# Tuning an antibody Fv against ThiS

One arginine stands apart in this site on the sulfur carrier protein ThiS from Betaproteobacteria: it sits on a helix, while the rest of the site consists of strands and loops. All structures here are computer models, and every binding outcome is predicted from them rather than measured.

Target: MTPPPPEATVHFNDHPLPCPEGLTLAALLEQQGVNPARVATALNARFVPREARAQTPLRAGDVVVTFEAIVGG

Starting binder: VH: EVQLVQSGAEVKKPGSSVKVSCKASGYSFSGSAISWVRQAPGQGLEWMGEILVKYDLIYYAQKFQGRVTITADESTSTAYMELSSLRSEDTAVYYCARHDVFGPSPLYWGQGTLVTVSS VL: NFMLTQPHSVSESPGKTVTISCTRSSGNIENAGVQWYQQRPGSAPTTVIYRNKNRASGVPDRFSGSIDSSSNSASLTISGLKTEDEADYYCQSFDLDTPRAVFGGGTKLTVL

Predicted complex (target, then binder):
């Protein structure tokens, strides 16, 4: 009996989240309620411009960090 | 409360390197973004780069790409900026500055480190 | 790429009000955020305003920040002007696509 496959996840600001097939960076931000106009994003230590987010697929094990320029409310 | 204490002034020859330290206290170092900013005599502020400590995520101004290395040591709560291949135009006061990556906070500035590059 | 444009100098009498402008050439200034720094001669900068309009701890309420979305600009307003307010003032904003901080050229405030 083979062990079950590990659950496909991405890390979003240190929070593990499900990584279903076809998940994009833009969709992840929408699902997490992030205002996409107010953040920068990095995928695996590489910054991704806002206009490229919809064409940036995520894979299991990916690390996403949002970075806000010195944010006050 | 929040303090950033930088290493002392340096006099360097052209072509050498300088490494400036920035020791932080009074807050969680891992949740910090540490920026490096310089100011040449009589001139304005020029951003050099930043490190998000927790993620070891580092980005540099294009002007300094290839000459600047920014690092952090969580065990000593100290950030470092190393500038190589020094030229006379690198003479400036070098500042570190800290803000909270995820929460609202003002930028807190170190006292500055004068680096003089002369032959 | 963008620039932040500030006047080179402003002056005003004690007790009066001065406004220092900071205009961003492209990209939404309100979303990217604007910080304001004060630098007295021979001293490190200190934060006056962060994230458009929040005063840093210890900054008097006569300092205020604002955004004019229609002109894509920020303003630092100092009312009840005092001689100790004489300093250089820098605005700063952020590029969210190729992250980097950008400073304005600075404004010298003279209190006459």
């Amino acid at each position: 009996m083979t062990p079950p496959p590990p659950e496909a996840t991405v890390h979003f600001n240190d929070h593990p989240l499900p990584c279903p097939e076809g998940l994009t960076l833009a969709a992840l931000l929408e699902q997490q309620g992030v205002n996409p106009a107010r953040v920068a994003t990095a995928l695996n230590a590489r910054f991704v411009p806002r206009e490229a987010r919809a064409q940036t697929p995520l894979r299991a094990g990916d690390v996403v960090v949002t970075f806000e320029a010195i944010v006050g409310g | 409360e929040v303090q950033l204490v930088q290493s002392g002034a340096e006099v360097k020859k052209p072509g050498s390197s300088v490494k400036v330290s920035c020791k932080a206290s009074g807050y969680s170092f891992s949740g910090s973004a540490i920026s490096w900013v310089r100011q040449a005599p009589g001139q304005g502020l020029e951003w050099m780069g930043e490190i998000l400590v927790k993620y070891d995520l580092i980005y540099y101004a294009q002007k300094f790409q290839g000459r600047v290395t920014i690092t952090a040591d969580e065990s000593t709560s100290t950030a470092y900026m190393e500038l190589s291949s020094l030229r006379s135009e690198d003479t400036a006061v070098y500042y570190c500055a800290r803000h909270d990556v995820f929460g609202p906070s003002p930028l807190y500035w170190g006292q500055g480190t004068l680096v003089t590059v002369s032959s | 790429n963008f620039m932040l444009t500030q006047p080179h100098s402003v002056s005003e009498s004690p007790g009066k009000t001065v406004t220092i402008s900071c205009t961003r050439s492209s990209g939404n200034i309100e979303n990217a955020g604007v910080q304001w720094y004060q630098q007295r001669p021979g001293s490190a900068p200190t934060t006056v305003i962060y994230r458009n309009k929040n005063r840093a701890s210890g900054v008097p309420d006569r300092f205020s920040g604002s955004i004019d979305s229609s002109s894509n600009s920020a303003s630092l307003t100092i009312s009840g002007l005092k001689t100790e307010d004489e300093a250089d003032y820098y605005c700063q904003s952020f590029d969210l696509d190729t992250p980097r901080a950008v400073f304005g050229g600075g404004t010298k405030l003279t209190v006459l």

H: and L: mark the binder's heavy and light chains, and unprefixed residues belong to ThiS. Numbering is sequential along each chain. Each step modifies the parent, the best design so far.

## Step 1

What follows from H:Phe102→Leu in CDR-H3 with L:Arg51→Glu in CDR-L2?

Prediction: The variant is predicted to bind far worse, so the parent stays. H:Phe102 rests against Asn13, and L:Arg51 lies near the similarly charged Arg38. Reversing that charge looks attractive, but the variant has no reliable pose to explain the loss.

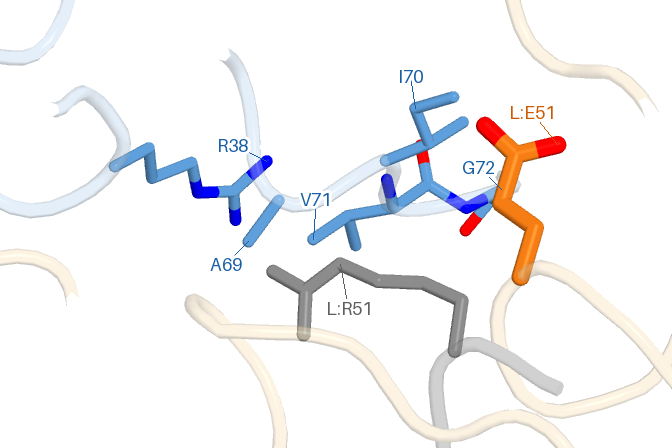
L:Arg51→Glu with Arg38 and Ala69 through Gly72; the old side chain is gray, the new one orange and the target's residues blue. In every panel, a dashed line is a polar contact in that particular model; the discussion ignores those that don't recur across predictions.

## Step 2

How does the framework replacement L:Tyr50→Lys fare with L:Leu96→Val in CDR-L3?

Prediction: The pair greatly underperforms in silico and is dropped. L:Tyr50 has no stable contact, whereas L:Leu96 covers Arg38, Val39 and Ala40. Valine may fit that patch poorly, though its placement is uncertain.

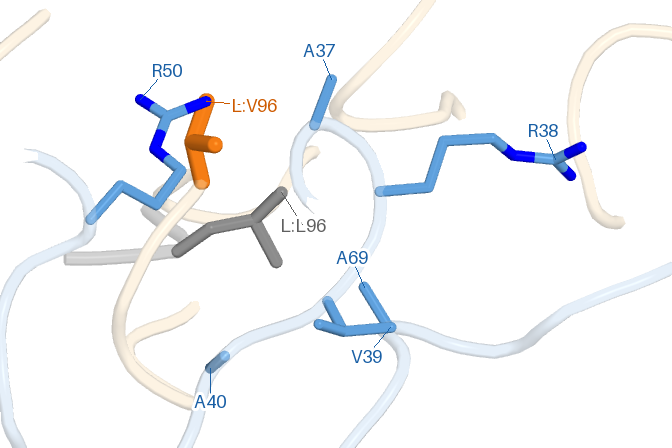
L:Leu96→Val overlaid on the parent's pose, with Arg38, Val39 and Ala40.

## Step 3

What about H:Leu57→Val in CDR-H2 with L:Asp97→Arg in CDR-L3?

Prediction: Predicted affinity is much lower, and the parent stands. H:Leu57 touches Ala45 and Phe47. L:Asp97, although near Glu51, forms a salt bridge with the helical Arg50 and hydrogen-bonds to its backbone. An arginine could repel Arg50, but the new contacts are unresolved.

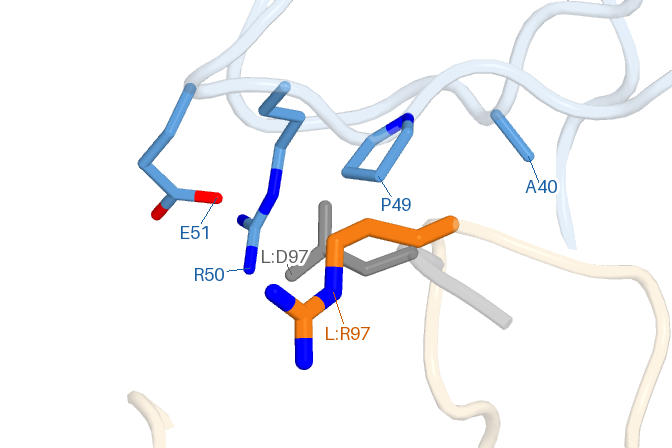
L:Asp97→Arg overlaid on the parent's pose, with Pro49, Arg50 and Glu51.

## Step 4

What do L:Arg51→Gln and L:Leu96→Trp do together?

Prediction: They are expected to reduce affinity and are discarded. Glutamine removes a positive charge near Arg38, while tryptophan may be too bulky for leucine's patch. No dependable pose confirms either effect.

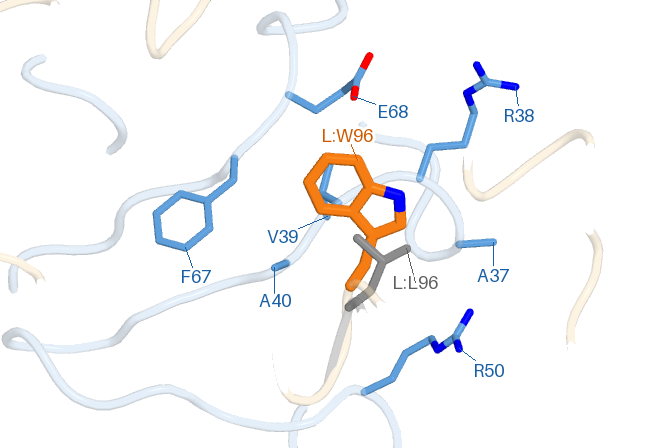
L:Leu96→Trp with Arg38, Val39, Ala40 and Arg50.

## Step 5

How does CDR-L3 respond to L:Leu96→Arg and L:Asp97→Met?

Prediction: This design is predicted to bind much worse, leaving the parent unchanged. It cannot be placed reliably, but adding a positive charge and removing an acid plausibly suits neither Arg38 nor Arg50.

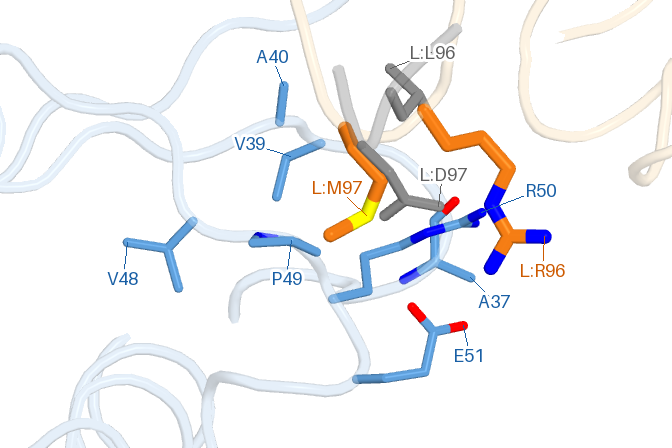
L:Leu96→Arg and L:Asp97→Met overlaid on the parent's pose, with Val39, Ala40, Pro49 and Arg50.

## Step 6

What happens with H:Ser105→Glu in CDR-H3 and L:Phe94→Tyr in CDR-L3?

Prediction: Predicted affinity is far lower, so neither is kept. H:Ser105 grazes Val71, and L:Phe94 leans on Ala69. A charge or hydroxyl may be costly beside these nonpolar residues, although the variant's geometry is unclear.

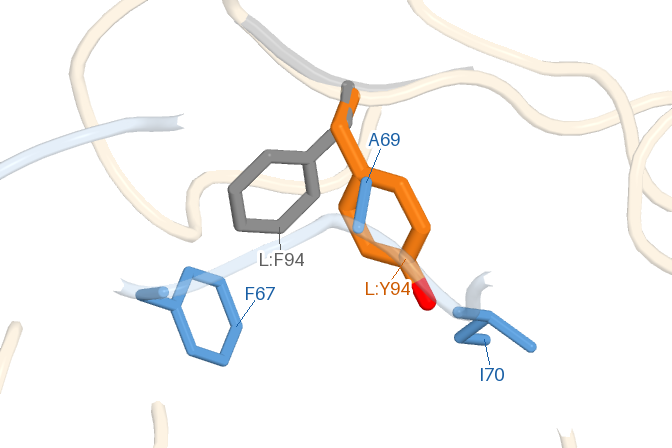
L:Phe94→Tyr overlaid on the parent's pose, with Phe67, Ala69 and Ile70.

## Step 7

How does H:Leu52→Val in CDR-H2 combine with L:Asp97→Ser?

Prediction: The combination underperforms badly in silico and is set aside. H:Leu52 contacts Phe67, which valine may not reach, and serine cannot form the Arg50 salt bridge. Without a trustworthy pose, both explanations remain tentative.

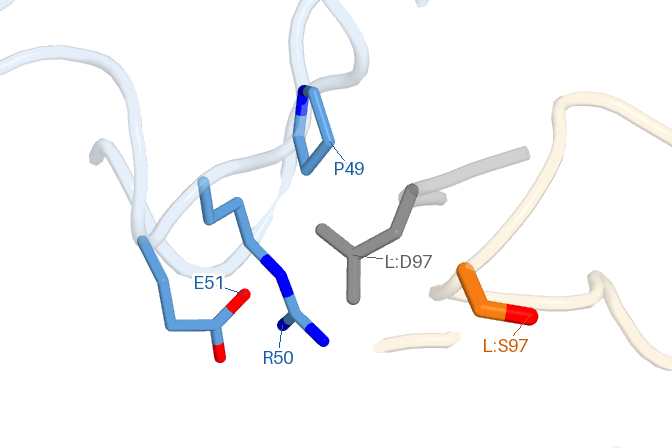
L:Asp97→Ser overlaid on the parent's pose, with Pro49, Arg50 and Glu51.

## Step 8

What comes of H:Lys54→Arg and H:Tyr55→Met in CDR-H2?

Prediction: They are expected to reduce affinity sharply, so the parent remains. H:Lys54 forms a salt bridge with Asp14, while H:Tyr55 hydrogen-bonds to Asp14 and touches Val65. Arginine preserves the charge, but methionine lacks the ring and hydroxyl, which may matter. Their new positions are uncertain.

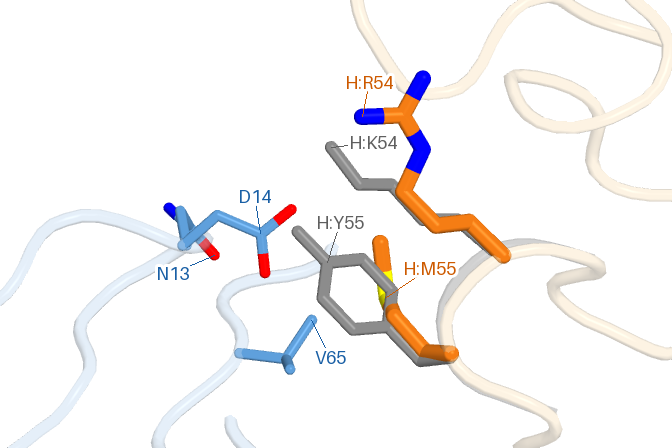
H:Lys54→Arg and H:Tyr55→Met overlaid on the parent's pose, with Asn13, Asp14 and Val65.

## Step 9

What if H:Ser105→Pro accompanies L:Asp97→Ser?

Prediction: The variant is predicted to bind far worse and is dropped. No clear pose emerges. Proline might distort the loop near Val71, but losing Arg50's acidic partner is the feature shared with steps 3, 5 and 7.

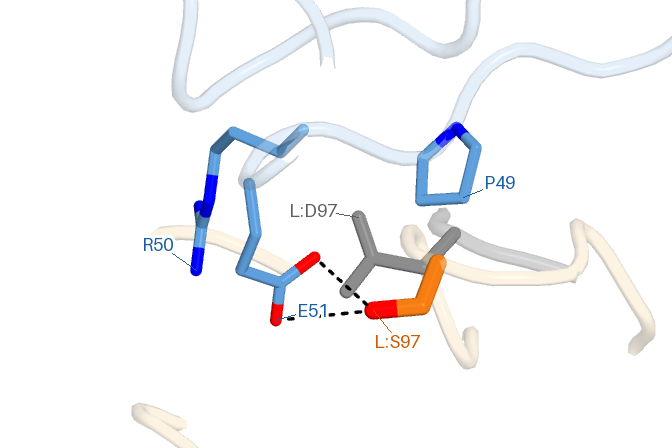
L:Asp97→Ser with Pro49, Arg50 and Glu51.

## Step 10

How do H:Glu50→Lys in CDR-H2 and H:Leu107→Ala in CDR-H3 fare?

Prediction: The pair outperforms the parent in silico and is carried forward. H:Glu50 has no lasting contact, whereas lysine reaches Gly73. H:Leu107 only brushes Ile70, whereas alanine settles against Val71. The pose shifts, perhaps because the smaller side chain makes room for the target's C-terminal tail.

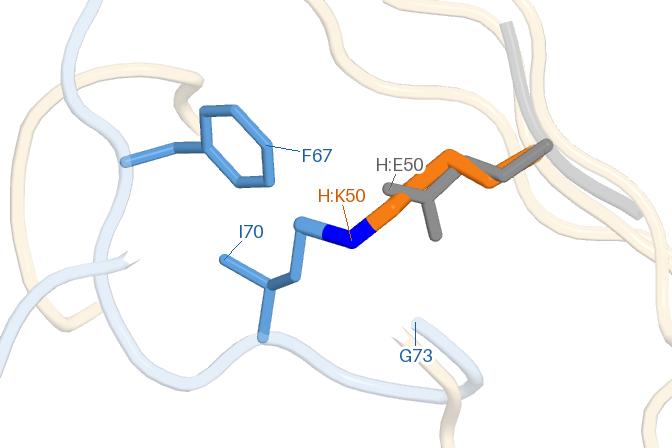
H:Glu50→Lys with Phe67, Ile70 and Gly73.

## Step 11

What follows from H:His99→Arg and H:Phe102→His in CDR-H3?

Prediction: Predicted affinity is higher, making this the new parent. H:Arg99 trades histidine's packing against Ile70 and Val71 for a salt bridge with Glu68. H:His102 keeps the Asn13 contact and adds a hydrogen bond to the Thr66 backbone. As the pose moves, H:Lys50 also pairs with Glu68, H:Pro104 meets Ile70, and L:Phe94 switches from Ala69 to Glu68. The added polar bonds may explain the gain.

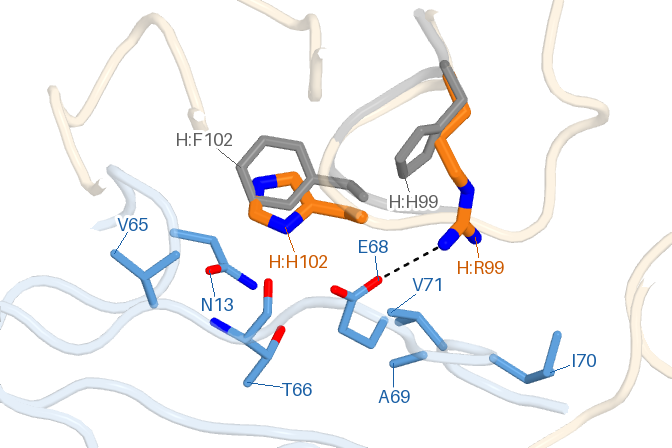
H:His99→Arg and H:Phe102→His with Asn13, Thr66, Glu68, Ile70 and Val71.

## Step 12

What do H:Lys50→Glu and L:Phe94→Leu do together?

Prediction: They are expected to enhance affinity greatly, and both enter the parent. The pose shifts again, with both positions leaving Glu68 for Ile70. The restored H:Glu50 also hydrogen-bonds to the Val71 backbone. H:Pro104 loses Ile70, but H:Trp47 gains it, H:Ser35 meets Val71, and H:Tyr55 meets Asn13. A snugger seat for the hydrophobic tail seems to outweigh lysine's lost salt bridge. Glutamate makes no steady contact here in the starting design, so its role appears to depend on its surroundings.

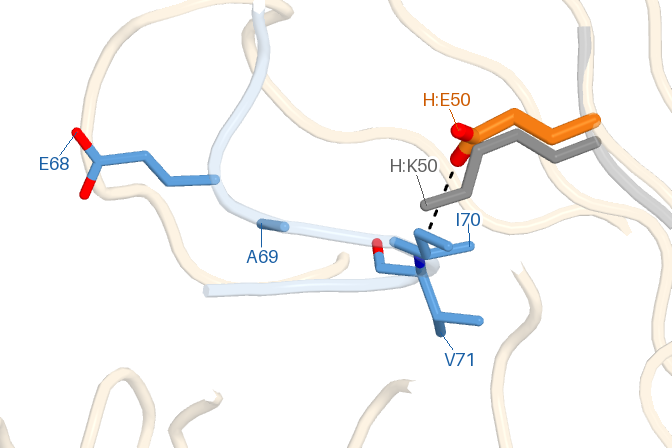
H:Lys50→Glu with Glu68, Ala69, Ile70 and Val71.

## Step 13

What about H:Ala107→Val with L:Asp97→Leu?

Prediction: This variant is predicted to bind much worse, and the parent stays. Valine could crowd Val71 where alanine fits, and leucine cannot reproduce aspartate's polar bonds to Arg50. The modelled arrangement is too uncertain to check either idea.

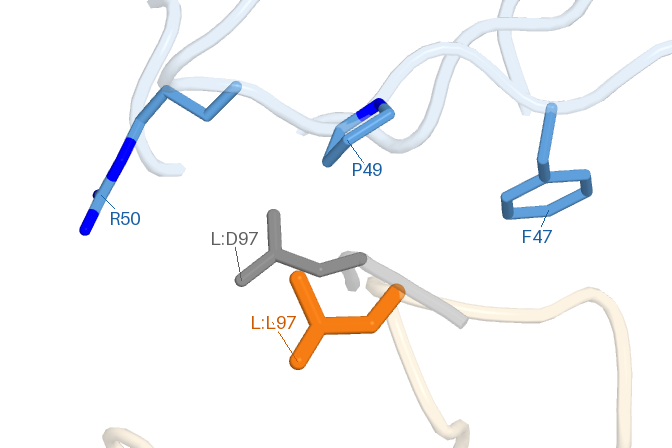
L:Asp97→Leu with Phe47, Pro49 and Arg50.

## Step 14

How does H:His102→Leu fare with L:Asn31→Ile in CDR-L1?

Prediction: Predicted affinity is far lower, so neither is retained. L:Ile31 keeps asparagine's contacts with Ala37 and Arg38, but H:Leu102 loses both Asn13 and the Thr66 hydrogen bond. H:Tyr55 also leaves Asn13, and L:Arg51 loses its Glu68 salt bridge and Gly73 contact. Together with step 1, this suggests that leucine suits this CDR-H3 position poorly.

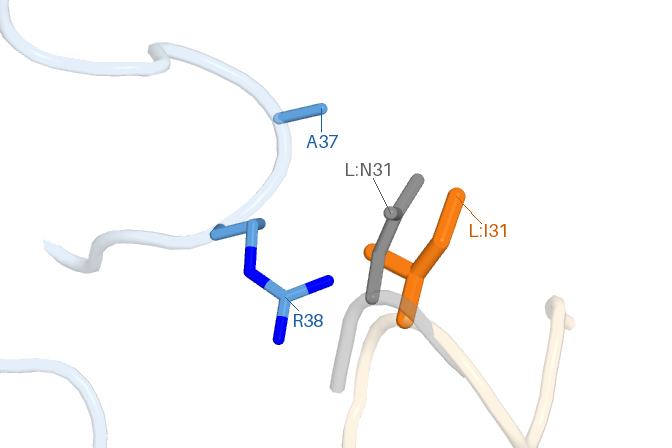
L:Asn31→Ile with Ala37 and Arg38.

## Step 15

How does CDR-H3 respond to H:Ala97→Leu and H:Arg99→Gly?

Prediction: The design underperforms by a wide margin in silico and is discarded. In the parent, H:Ala97 skims Val71, while H:Arg99 lies along Ala69 through Gly72 and hydrogen-bonds to the Ala69 backbone. Neither new residue holds a contact. The pose shifts, H:Trp47 and H:Glu50 lose their packing against Ile70, and H:Tyr55 leaves Asn13. The arginine may therefore help seat the whole tail.

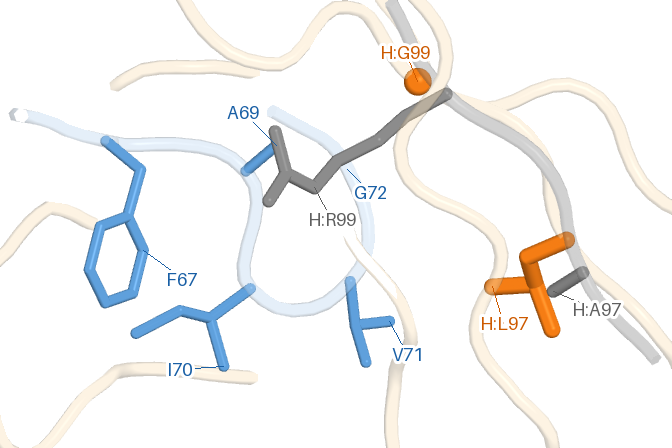
H:Ala97→Leu and H:Arg99→Gly with Phe67 and Ala69 through Gly72.

## Step 16

What happens when H:Glu50→Gln joins H:Pro106→Thr in CDR-H3?

Prediction: The pair is expected to reduce affinity and is not kept. Glutamine preserves glutamate's contacts with Ile70 and Val71, while threonine loses proline's faint touch on Gly72. L:Tyr37 gains a hydrogen bond to the Gly72 backbone, but H:Tyr55 leaves Asn13 and H:Arg99 leaves Ile70. These mixed changes do not clearly explain the result.

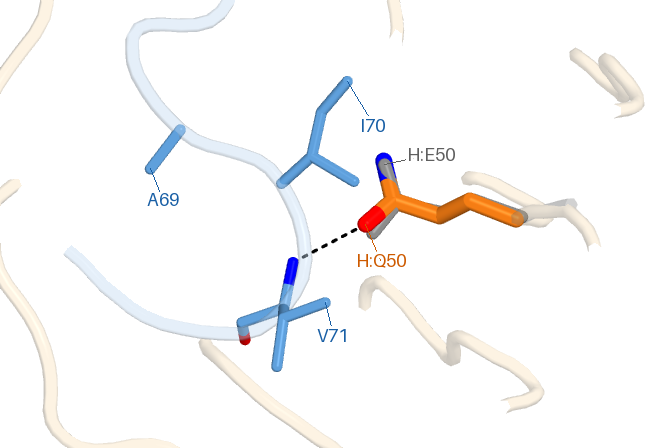
H:Glu50→Gln with Ala69, Ile70 and Val71.

## What ThiS wants from a binder

The best design comes from step 12 and is predicted to bind far better than the start. It carries H:His99→Arg, H:Phe102→His, H:Leu107→Ala and L:Phe94→Leu. Because replacements come in pairs, their individual contributions remain inferences.

Final binder: VH: EVQLVQSGAEVKKPGSSVKVSCKASGYSFSGSAISWVRQAPGQGLEWMGEILVKYDLIYYAQKFQGRVTITADESTSTAYMELSSLRSEDTAVYYCARRDVHGPSPAYWGQGTLVTVSS VL: NFMLTQPHSVSESPGKTVTISCTRSSGNIENAGVQWYQQRPGSAPTTVIYRNKNRASGVPDRFSGSIDSSSNSASLTISGLKTEDEADYYCQSLDLDTPRAVFGGGTKLTVL

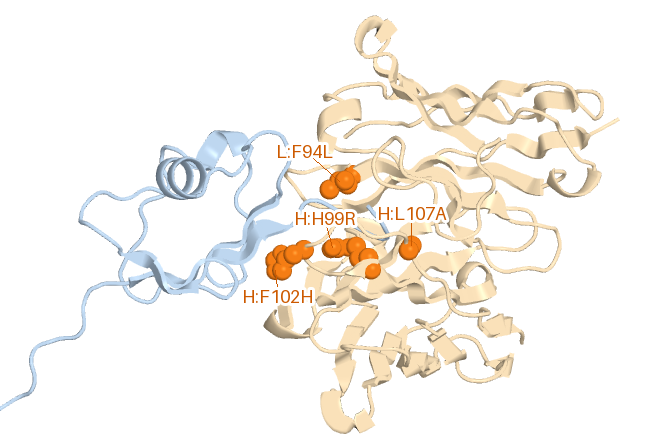
The whole final complex, with ThiS pale blue, the binder pale orange and side chains that differ from the start as orange spheres.

The predictions favor a pocket for the target's tail. L:Leu94 and H:Trp47 meet Ile70, and a small H:Ala107 accommodates Val71. Polar side chains at H:Glu50, H:Arg99 and H:His102 hydrogen-bond to the backbone of the tail and the preceding strand, while L:Arg51 pairs with Glu68.

Around that pocket, they favor keeping an acid at L:Asp97 for Arg50, a base at H:Lys54 for Asp14, an aromatic ring at H:Tyr55, and medium-sized hydrophobic side chains at H:Leu52, H:Leu57 and L:Leu96. They argue against removing the charge of L:Asp97, resizing L:Leu96, enlarging H:Ala107, stripping away the side chain of H:Arg99, or putting leucine in place of H:His102.